# Designing a minibinder for a RelE/ParE family toxin

The target is a type II toxin-antitoxin system RelE/ParE family toxin from a Flavobacteriales bacterium.

Target sequence: MNVIWSAWALAQLEQLHDWHCAEASQEVADRIVVEIFAVTRQLEELPYSGQFEPWLEHQGLGHRRVVVGNYKVVYRVLEEEVRIVDVFDSRQDPDKMTV

Starting binder: MSAAEAIEAVISQFPPDLRKEVYEALEKNGGDPEAWARLEEQIAAKHGDEQGPEGQLIAFQLRILKNLLEREEERERERERERERQ

The two are predicted to dock like this:
Amino acid sequence: MNVIWSAWALAQLEQLHDWHCAEASQEVADRIVVEIFAVTRQLEELPYSGQFEPWLEHQGLGHRRVVVGNYKVVYRVLEEEVRIVDVFDSRQDPDKMTV
Amino acid sequence: MSAAEAIEAVISQFPPDLRKEVYEALEKNGGDPEAWARLEEQIAAKHGDEQGPEGQLIAFQLRILKNLLEREEERERERERERERQ
């Protein structure tokens, strides 16, 4: 099952990379992104392996998440694809998760 | 995760045709930054007019890969200099 990134999720990924470059180092930022890529690649084979995201349950759209460090990789399983819809810093207000 | 594992993880996430191009470039040019810049431009010309996230993702993955390769090449040069001094 193909993994597809929404425009919003990709923007969040680039923003977190920029943030870690500024606050730590390019090496640290690269490592976090690589870990996120590795986890999202696993969803091609195991699309239902992530837990349901409780904060989004009210939308009824079947949001799931996997955790990488402080980040939630939020996704949905659609008919022909796994769609990554957000990469969210779990230390932020959960109301800021965008779907 | 080792540097080699990180590089492989990024390369394995490219589409099969792009993955082949990247492996061939590595074999031919190693980590040469100018060769990588040219490869990025060629891939951007094929995919980079994309208004959606697919082309943006490929460009981002290429930047990450370039960073990993440059870092590994610099570490190898440092190891070589250390061996020569001993």

All structures and binding outcomes here are computed, and none has been tested experimentally.

## Trial 1: Ala9→Trp + Ile64→Lys

What do a bulky ring in the binder's helix 1 and a charge in helix 4 do?

Prediction: Binding is much weaker. Ile64 lay against target His17 and Val33; Lys64 instead hydrogen-bonds to His17 and pairs with target Asp18, with the binder repositioned. Trp9 finds no lasting contact.

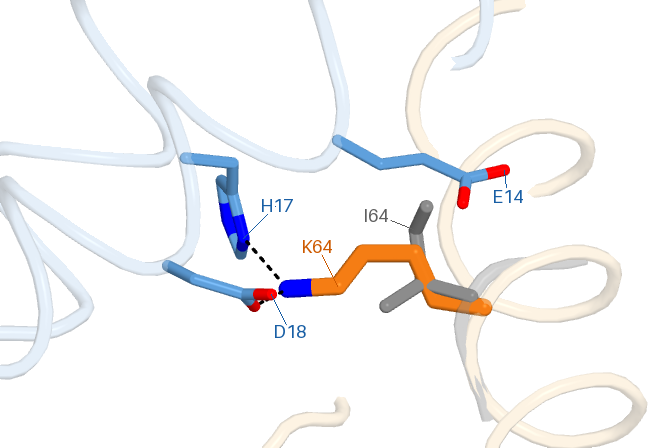
Ile64→Lys near target Glu14, His17 and Asp18, with the old binder overlaid on the new pose (old side chain gray, new orange, target blue). Only one of the repeated predictions is pictured each time, with dashes for its possible hydrogen bonds; the text counts only contacts that most of the models share.

## Trial 2: Met1→Tyr + Ala9→Leu + Arg71→His + Arg75→His

Can larger early side chains go with two fewer arginines?

Prediction: Binding is essentially unchanged. Leu9 covers target Val34, Phe37, Ala38 and Arg41, where alanine only grazed Val34, and Tyr1 shifts to Ala38. The histidines give up salt bridges to target Asp30 and Glu27, so gains and losses may cancel.

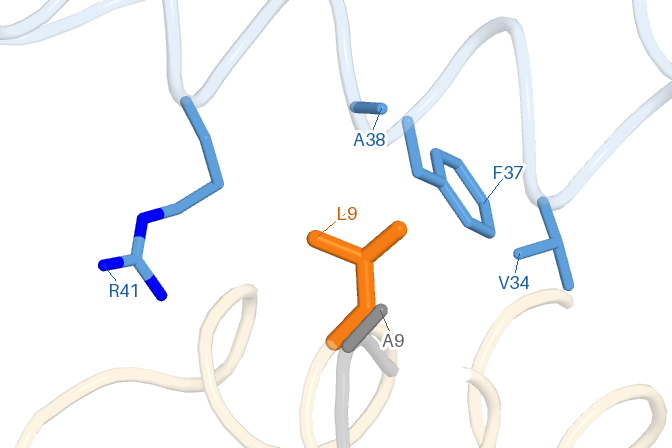
Ala9→Leu beside target Val34, Phe37, Ala38 and Arg41.

## Trial 3: Gln13→Leu + Gln61→Asn + Asn67→His + Leu68→Phe

What follows from exchanging these three amides and a leucine?

Prediction: Binding is reduced. Leu13 loses glutamine's hydrogen bond to the backbone of target Phe37 and its contact with Arg41. Yet Asn61 still meets Phe37, His67 hydrogen-bonds to target Gln26 and Asp30, and Phe68 gains contact, so the cause is unclear.

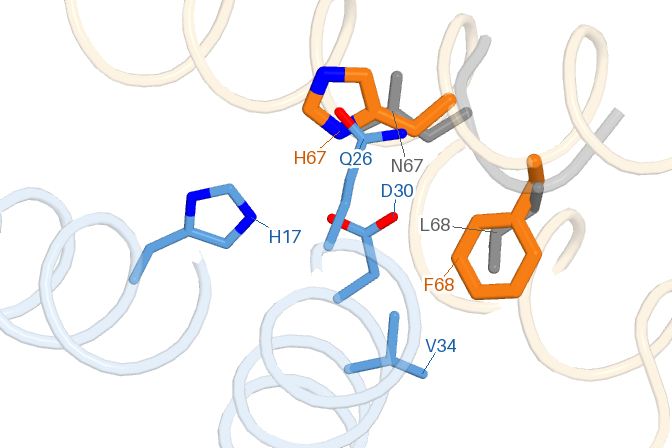
Asn67→His and Leu68→Phe near target Gln26, Asp30 and Val34.

## Trial 4: Ala6→Met + Ala59→Arg

What happens when two alanines grow longer?

Prediction: Binding is stronger, and both edits carry forward. Met6 in helix 1 reaches target Arg31 and Val34, which alanine hardly did, while Met1 leaves Val34. Arg59 has no stable target contact, making methionine's nonpolar reach the likelier explanation.

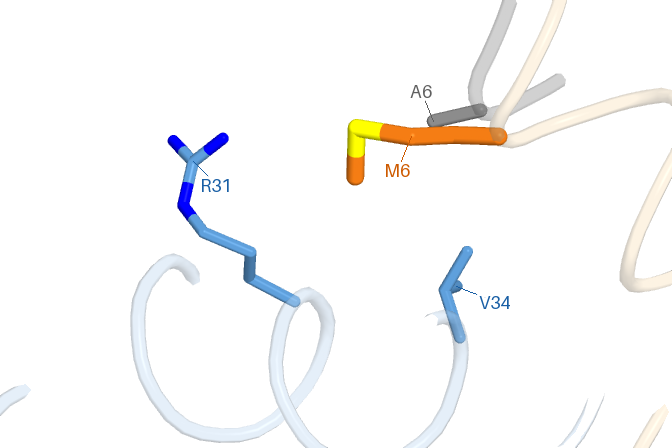
Ala6→Met beside target Arg31 and Val34.

## Trial 5: Ala9→Gly + Asn67→Ile

How does the best design so far respond to this pair?

Prediction: A large loss. Gly9 gives up contact with target Ala38, and glycine generally destabilizes helices. Nonpolar Ile67 stays against target Gln26 but cannot supply asparagine's hydrogen bond to Asp30. Either could contribute.

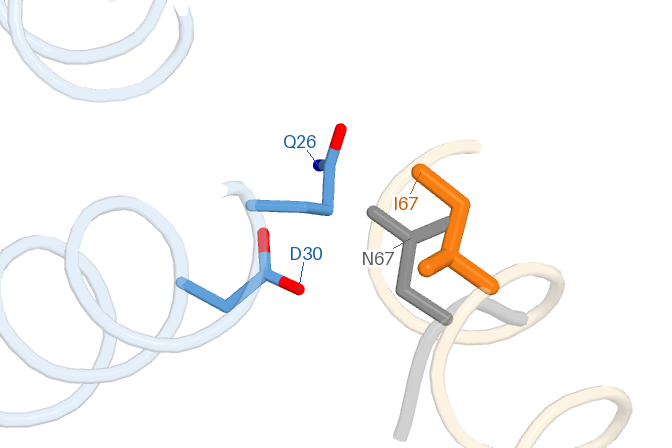
Asn67→Ile beside target Gln26 and Asp30.

## Trial 6: Arg19→Phe + Ile64→Lys

How does Lys64 fare alongside an edit in helix 2?

Prediction: Binding is far weaker. Lys64 again abandons target Val33 and bridges to Asp18 in an altered pose, while Phe19 makes no lasting contact. The repeat suggests that this salt bridge cannot replace a nonpolar fit.

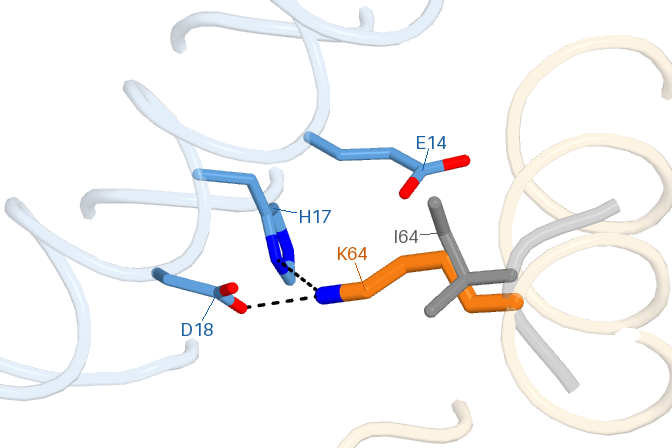
Ile64→Lys near target Glu14, His17 and Asp18, with the old binder overlaid on the new pose.

## Trial 7: Val10→Thr + Gln56→Leu + Phe60→Lys

What if these edits include trading helix 4's ring for a charge?

Prediction: The set is strongly unfavorable. Phe60 spanned target Leu13, Glu14, His17, Val33 and Phe37. Lys60 bonds to Glu14 and His17 but leaves the three hydrophobic residues, probably the main cost. Leu56 also loses target Leu10, while Thr10 remains marginal.

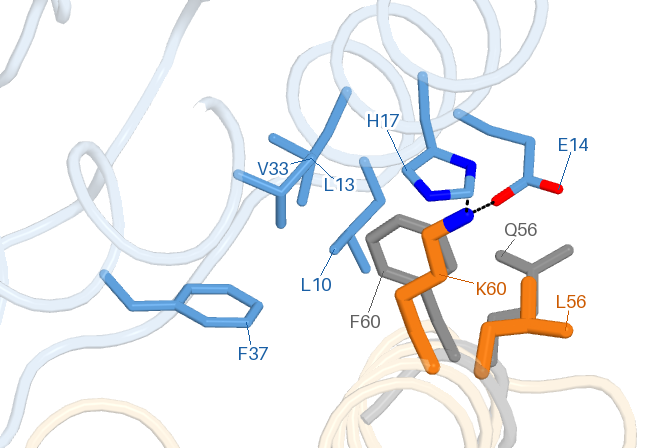
Phe60→Lys and Gln56→Leu near target Leu10, Leu13, Glu14, His17, Val33 and Phe37.

## Trial 8: Glu8→Thr + Ala9→Ser + Ser12→Val + Leu57→Ile

Do these modest swaps matter?

Prediction: Binding holds about level. Ile57 preserves leucine's hydrophobic contacts with target Trp5, Leu10 and Phe37, and Val12 still meets target Arg41. Ser9 only brushes Ala38, and position 8 stays off the interface.

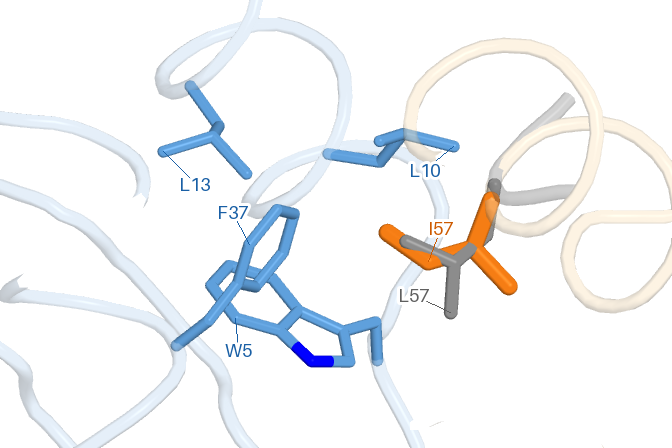
Leu57→Ile beside target Trp5, Leu10 and Phe37.

## Trial 9: Gln56→Glu + Ile64→Met + Asn67→Asp + Arg75→Lys

What comes of making helix 4 more acidic?

Prediction: Binding drops sharply, plausibly through charge repulsion. Glu56 sits near target Glu14, and Asp67 loses the hydrogen bond to target Asp30. Met64 also trades target His17 for Asp30, and Lys75 fails to keep the Glu27 salt bridge.

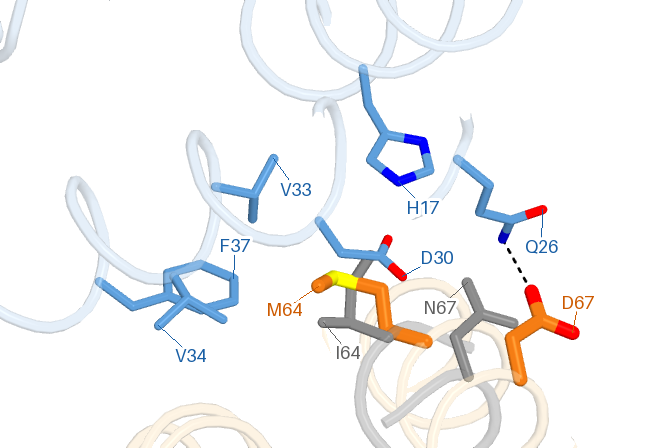
Ile64→Met and Asn67→Asp near target His17, Gln26, Asp30 and Val33.

## Trial 10: Pro53→Phe + Gln56→Asn + Phe60→Tyr

How do two new rings and a shorter amide fare?

Prediction: Binding is greatly reduced. Phe53 moves from target Ala7 to Ile4 and Trp5, and Asn56 scarcely reaches Leu10. Tyr60 keeps all of phenylalanine's partners and adds Leu10. Its hydroxyl may be costly to bury, but the contacts do not settle this.

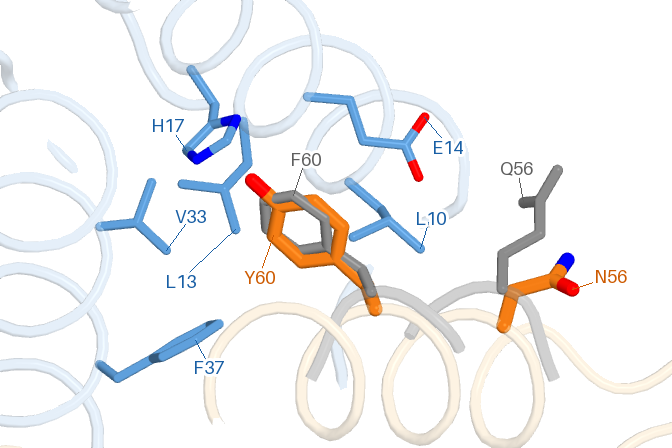
Phe60→Tyr and Gln56→Asn near target Leu10, Leu13, His17 and Phe37.

## Trial 11: Ile64→Phe + Asn67→Leu

What does more hydrophobic bulk along helix 4 do?

Prediction: It weakens binding considerably. Phe64 adds target Asp30, Val34 and Phe37 to isoleucine's partners, but Leu67 loses Gln26 and the Asp30 hydrogen bond. Binder residues Met6, Pro53 and Leu57 each lose a contact too, perhaps because the ring disturbs the fit.

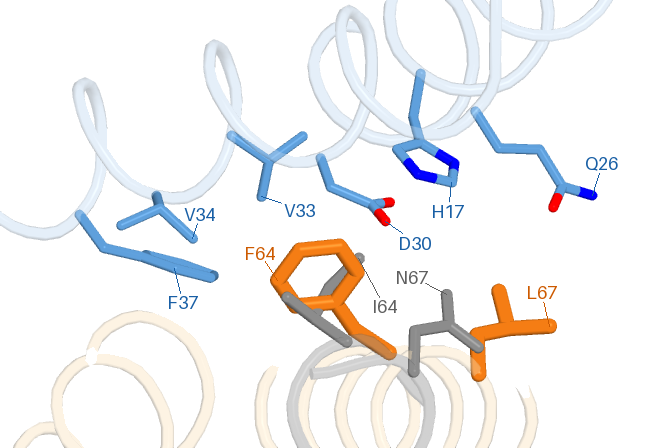
Ile64→Phe and Asn67→Leu near target Gln26, Asp30, Val33, Val34 and Phe37.

## Trial 12: Ala9→Val + Gln13→Val + Ile64→Val

What is the effect of three valines?

Prediction: Binding is improved, and all three are kept. Val9 extends from target Ala38 to Val34 and Phe37. Val13 sheds glutamine's hydrogen bonds to target Trp5, Thr40 and Phe37 but rests against Phe37 and Arg41, while binder Ser12 gains a hydrogen bond to Arg41. Val64 shifts from target His17 and Val33 to Asp30. Better nonpolar coverage around Phe37 may explain the gain.

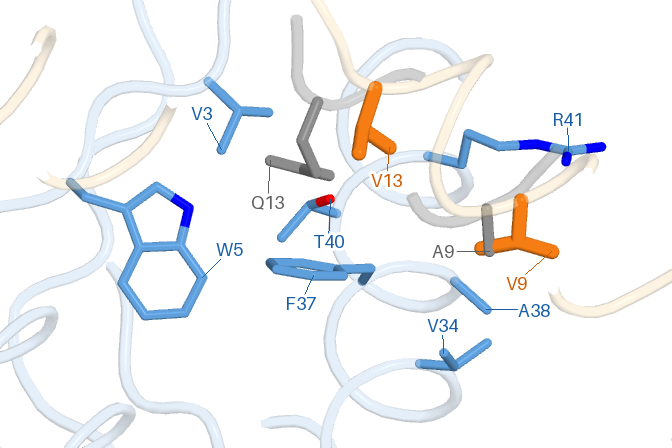
Gln13→Val and Ala9→Val near target Val34, Phe37, Ala38 and Arg41.

## Trial 13: Leu18→Val + Pro53→Val + Arg63→Lys + Glu80→Arg

What do these mostly peripheral edits bring?

Prediction: A gain, and all four enter the best design so far. Val53 in helix 4 keeps proline's contact with target Ala7 and adds Trp5, although binder Leu57 loses Phe37. The other edited positions make little or no target contact, so Val53 is the likeliest contributor.

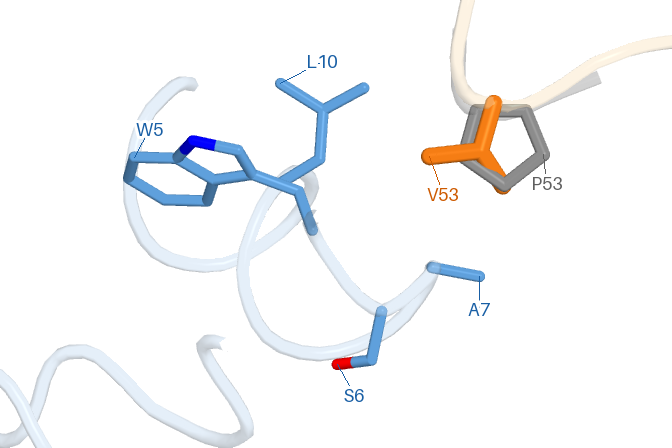
Pro53→Val beside target Trp5 and Ala7.

## Trial 14: Leu57→Arg + Phe60→His

How do polar side chains behave at these helix 4 positions?

Prediction: Binding is weaker. Arg57 retains target Trp5 and Leu10 but puts a charge beside them. The smaller His60 no longer reaches target Val33 or Phe37, suggesting again that hydrophobic coverage matters here.

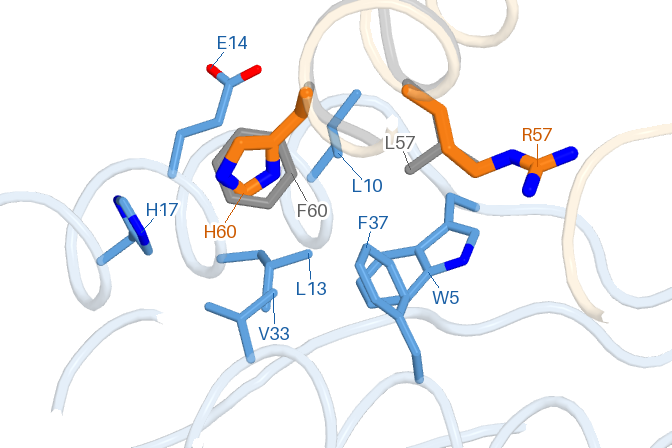
Phe60→His and Leu57→Arg near target Trp5, Leu10, Val33 and Phe37.

## Trial 15: Glu54→Leu + Leu57→Glu + Gln61→Leu + Arg71→Met

What if polar and nonpolar positions are redistributed along helix 4?

Prediction: The combination is unfavorable. Glu57 loses target Trp5, and Met71 forfeits arginine's hydrogen bond to target Gln26 and salt bridge with Asp30; either may be responsible. Leu61 keeps the Phe37 contact, and Leu54 has no lasting partner.

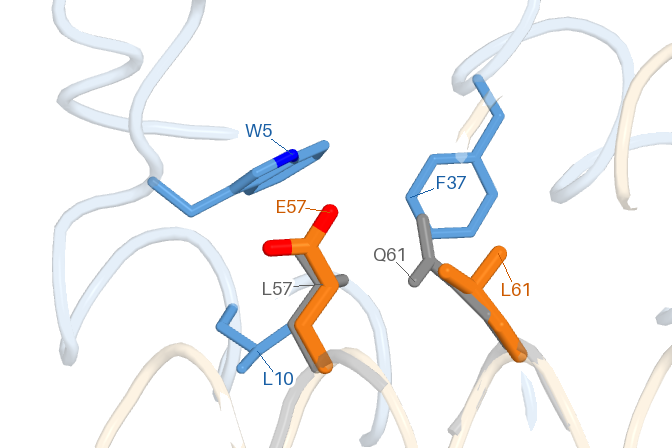
Leu57→Glu and Gln61→Leu near target Trp5, Leu10 and Phe37.

## Trial 16: Val9→Ile + Glu24→Ala + Val64→Ile + Arg75→Glu

How do two isoleucines combine with altered charges?

Prediction: There is little change. Ile9 matches valine's contacts, Ile64 returns to target His17 and Val33, and position 24 stays off the interface. Glu75 loses the salt bridge with target Glu27, which appears dispensable.

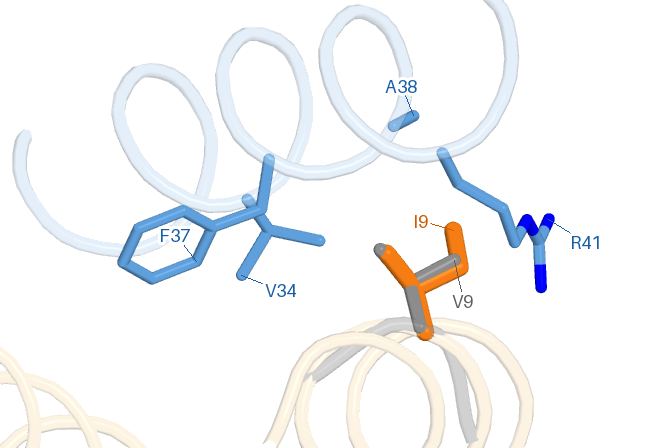
Val9→Ile beside target Val34, Phe37 and Ala38.

## Trial 17: Ala3→Val + Ala4→Lys + Arg71→Gln

What happens with a neutral amide at 71 and two edits in helix 1?

Prediction: Binding stays about the same. Gln71 replaces the salt bridge to target Asp30 with a hydrogen bond, which may suffice, though binder Arg75 loses its bridge to Glu27. Positions 3 and 4 remain away from the target.

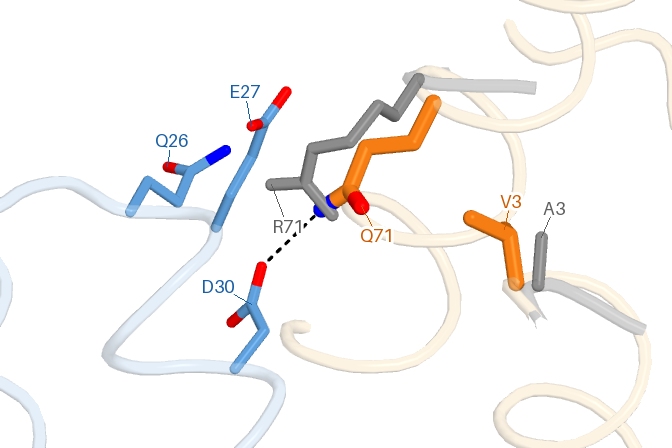
Arg71→Gln and Ala3→Val, with target Gln26, Glu27 and Asp30.

## Trial 18: Met1→Phe + Leu57→Asp + Asn67→Ser + Arg75→Ile

What results from a ring at the N-terminus and three swaps in helix 4?

Prediction: Binding is much reduced. Phe1 reaches target Glu35 and Ala38, but Asp57 loses Trp5, Ile75 loses Glu27, and binder Phe60 slips off Phe37. Ser67 keeps the Asp30 hydrogen bond without asparagine's wider contact. Eroded packing along helix 4 is a plausible cause.

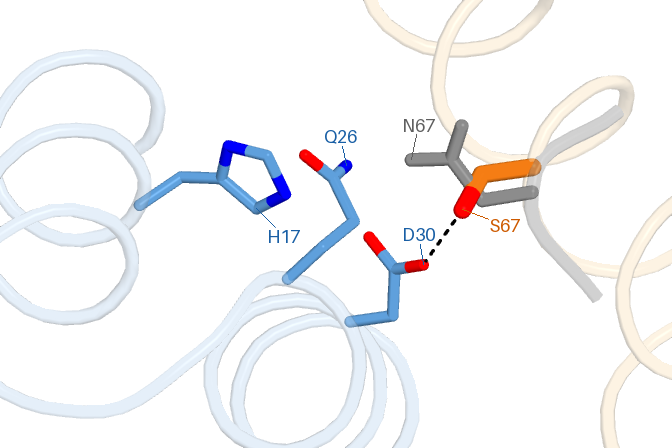
Asn67→Ser near target Gln26 and Asp30.

## The resulting design

The best design overall comes from trial 13 and includes the edits of trials 4 and 12. Its interface is confidently modelled, and its predicted binding is far stronger than the starting binder's.

Final binder: MSAAEMIEVVISVFPPDVRKEVYEALEKNGGDPEAWARLEEQIAAKHGDEQGVEGQLIRFQLKVLKNLLEREEERERERRRERERQ

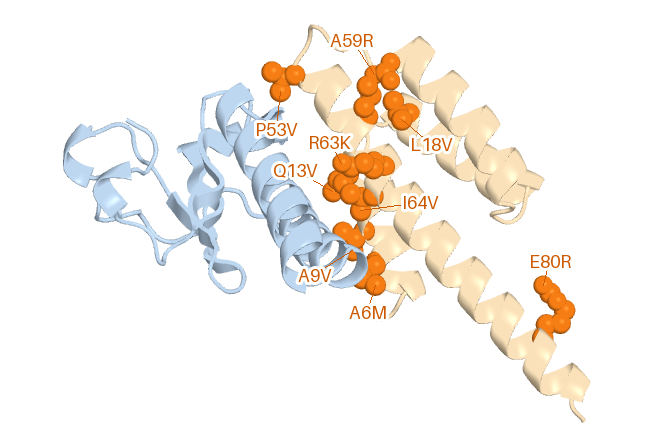
The final complex, with the target pale blue, the binder pale orange and side chains changed from the start as orange spheres.

## What does this target want from a binder?

The predictions favor hydrophobic coverage of the target's helices. In binder helix 4, that means Phe60 against target Leu13, Val33 and Phe37, leucine or isoleucine at 57 against Trp5 and Leu10, Val53 beside Trp5 and Ala7, and valine or isoleucine at 64. In helix 1, they favor Met6, valine or isoleucine at 9, and Val13 along the target surface from Arg31 to Arg41.

Toward target Gln26, Glu27 and Asp30, they favor polar partners: Asn67, whose every replacement came in a losing trial, and a hydrogen-bond donor at 71. Arg75 seems optional.

Because edits came in groups, individual roles are inferences. The predictions argue against charges at binder positions 57, 60 and 64, even when a salt bridge forms, against acids facing target Glu14 or Asp30, and against larger rings at 60 or 64 despite their extra contacts.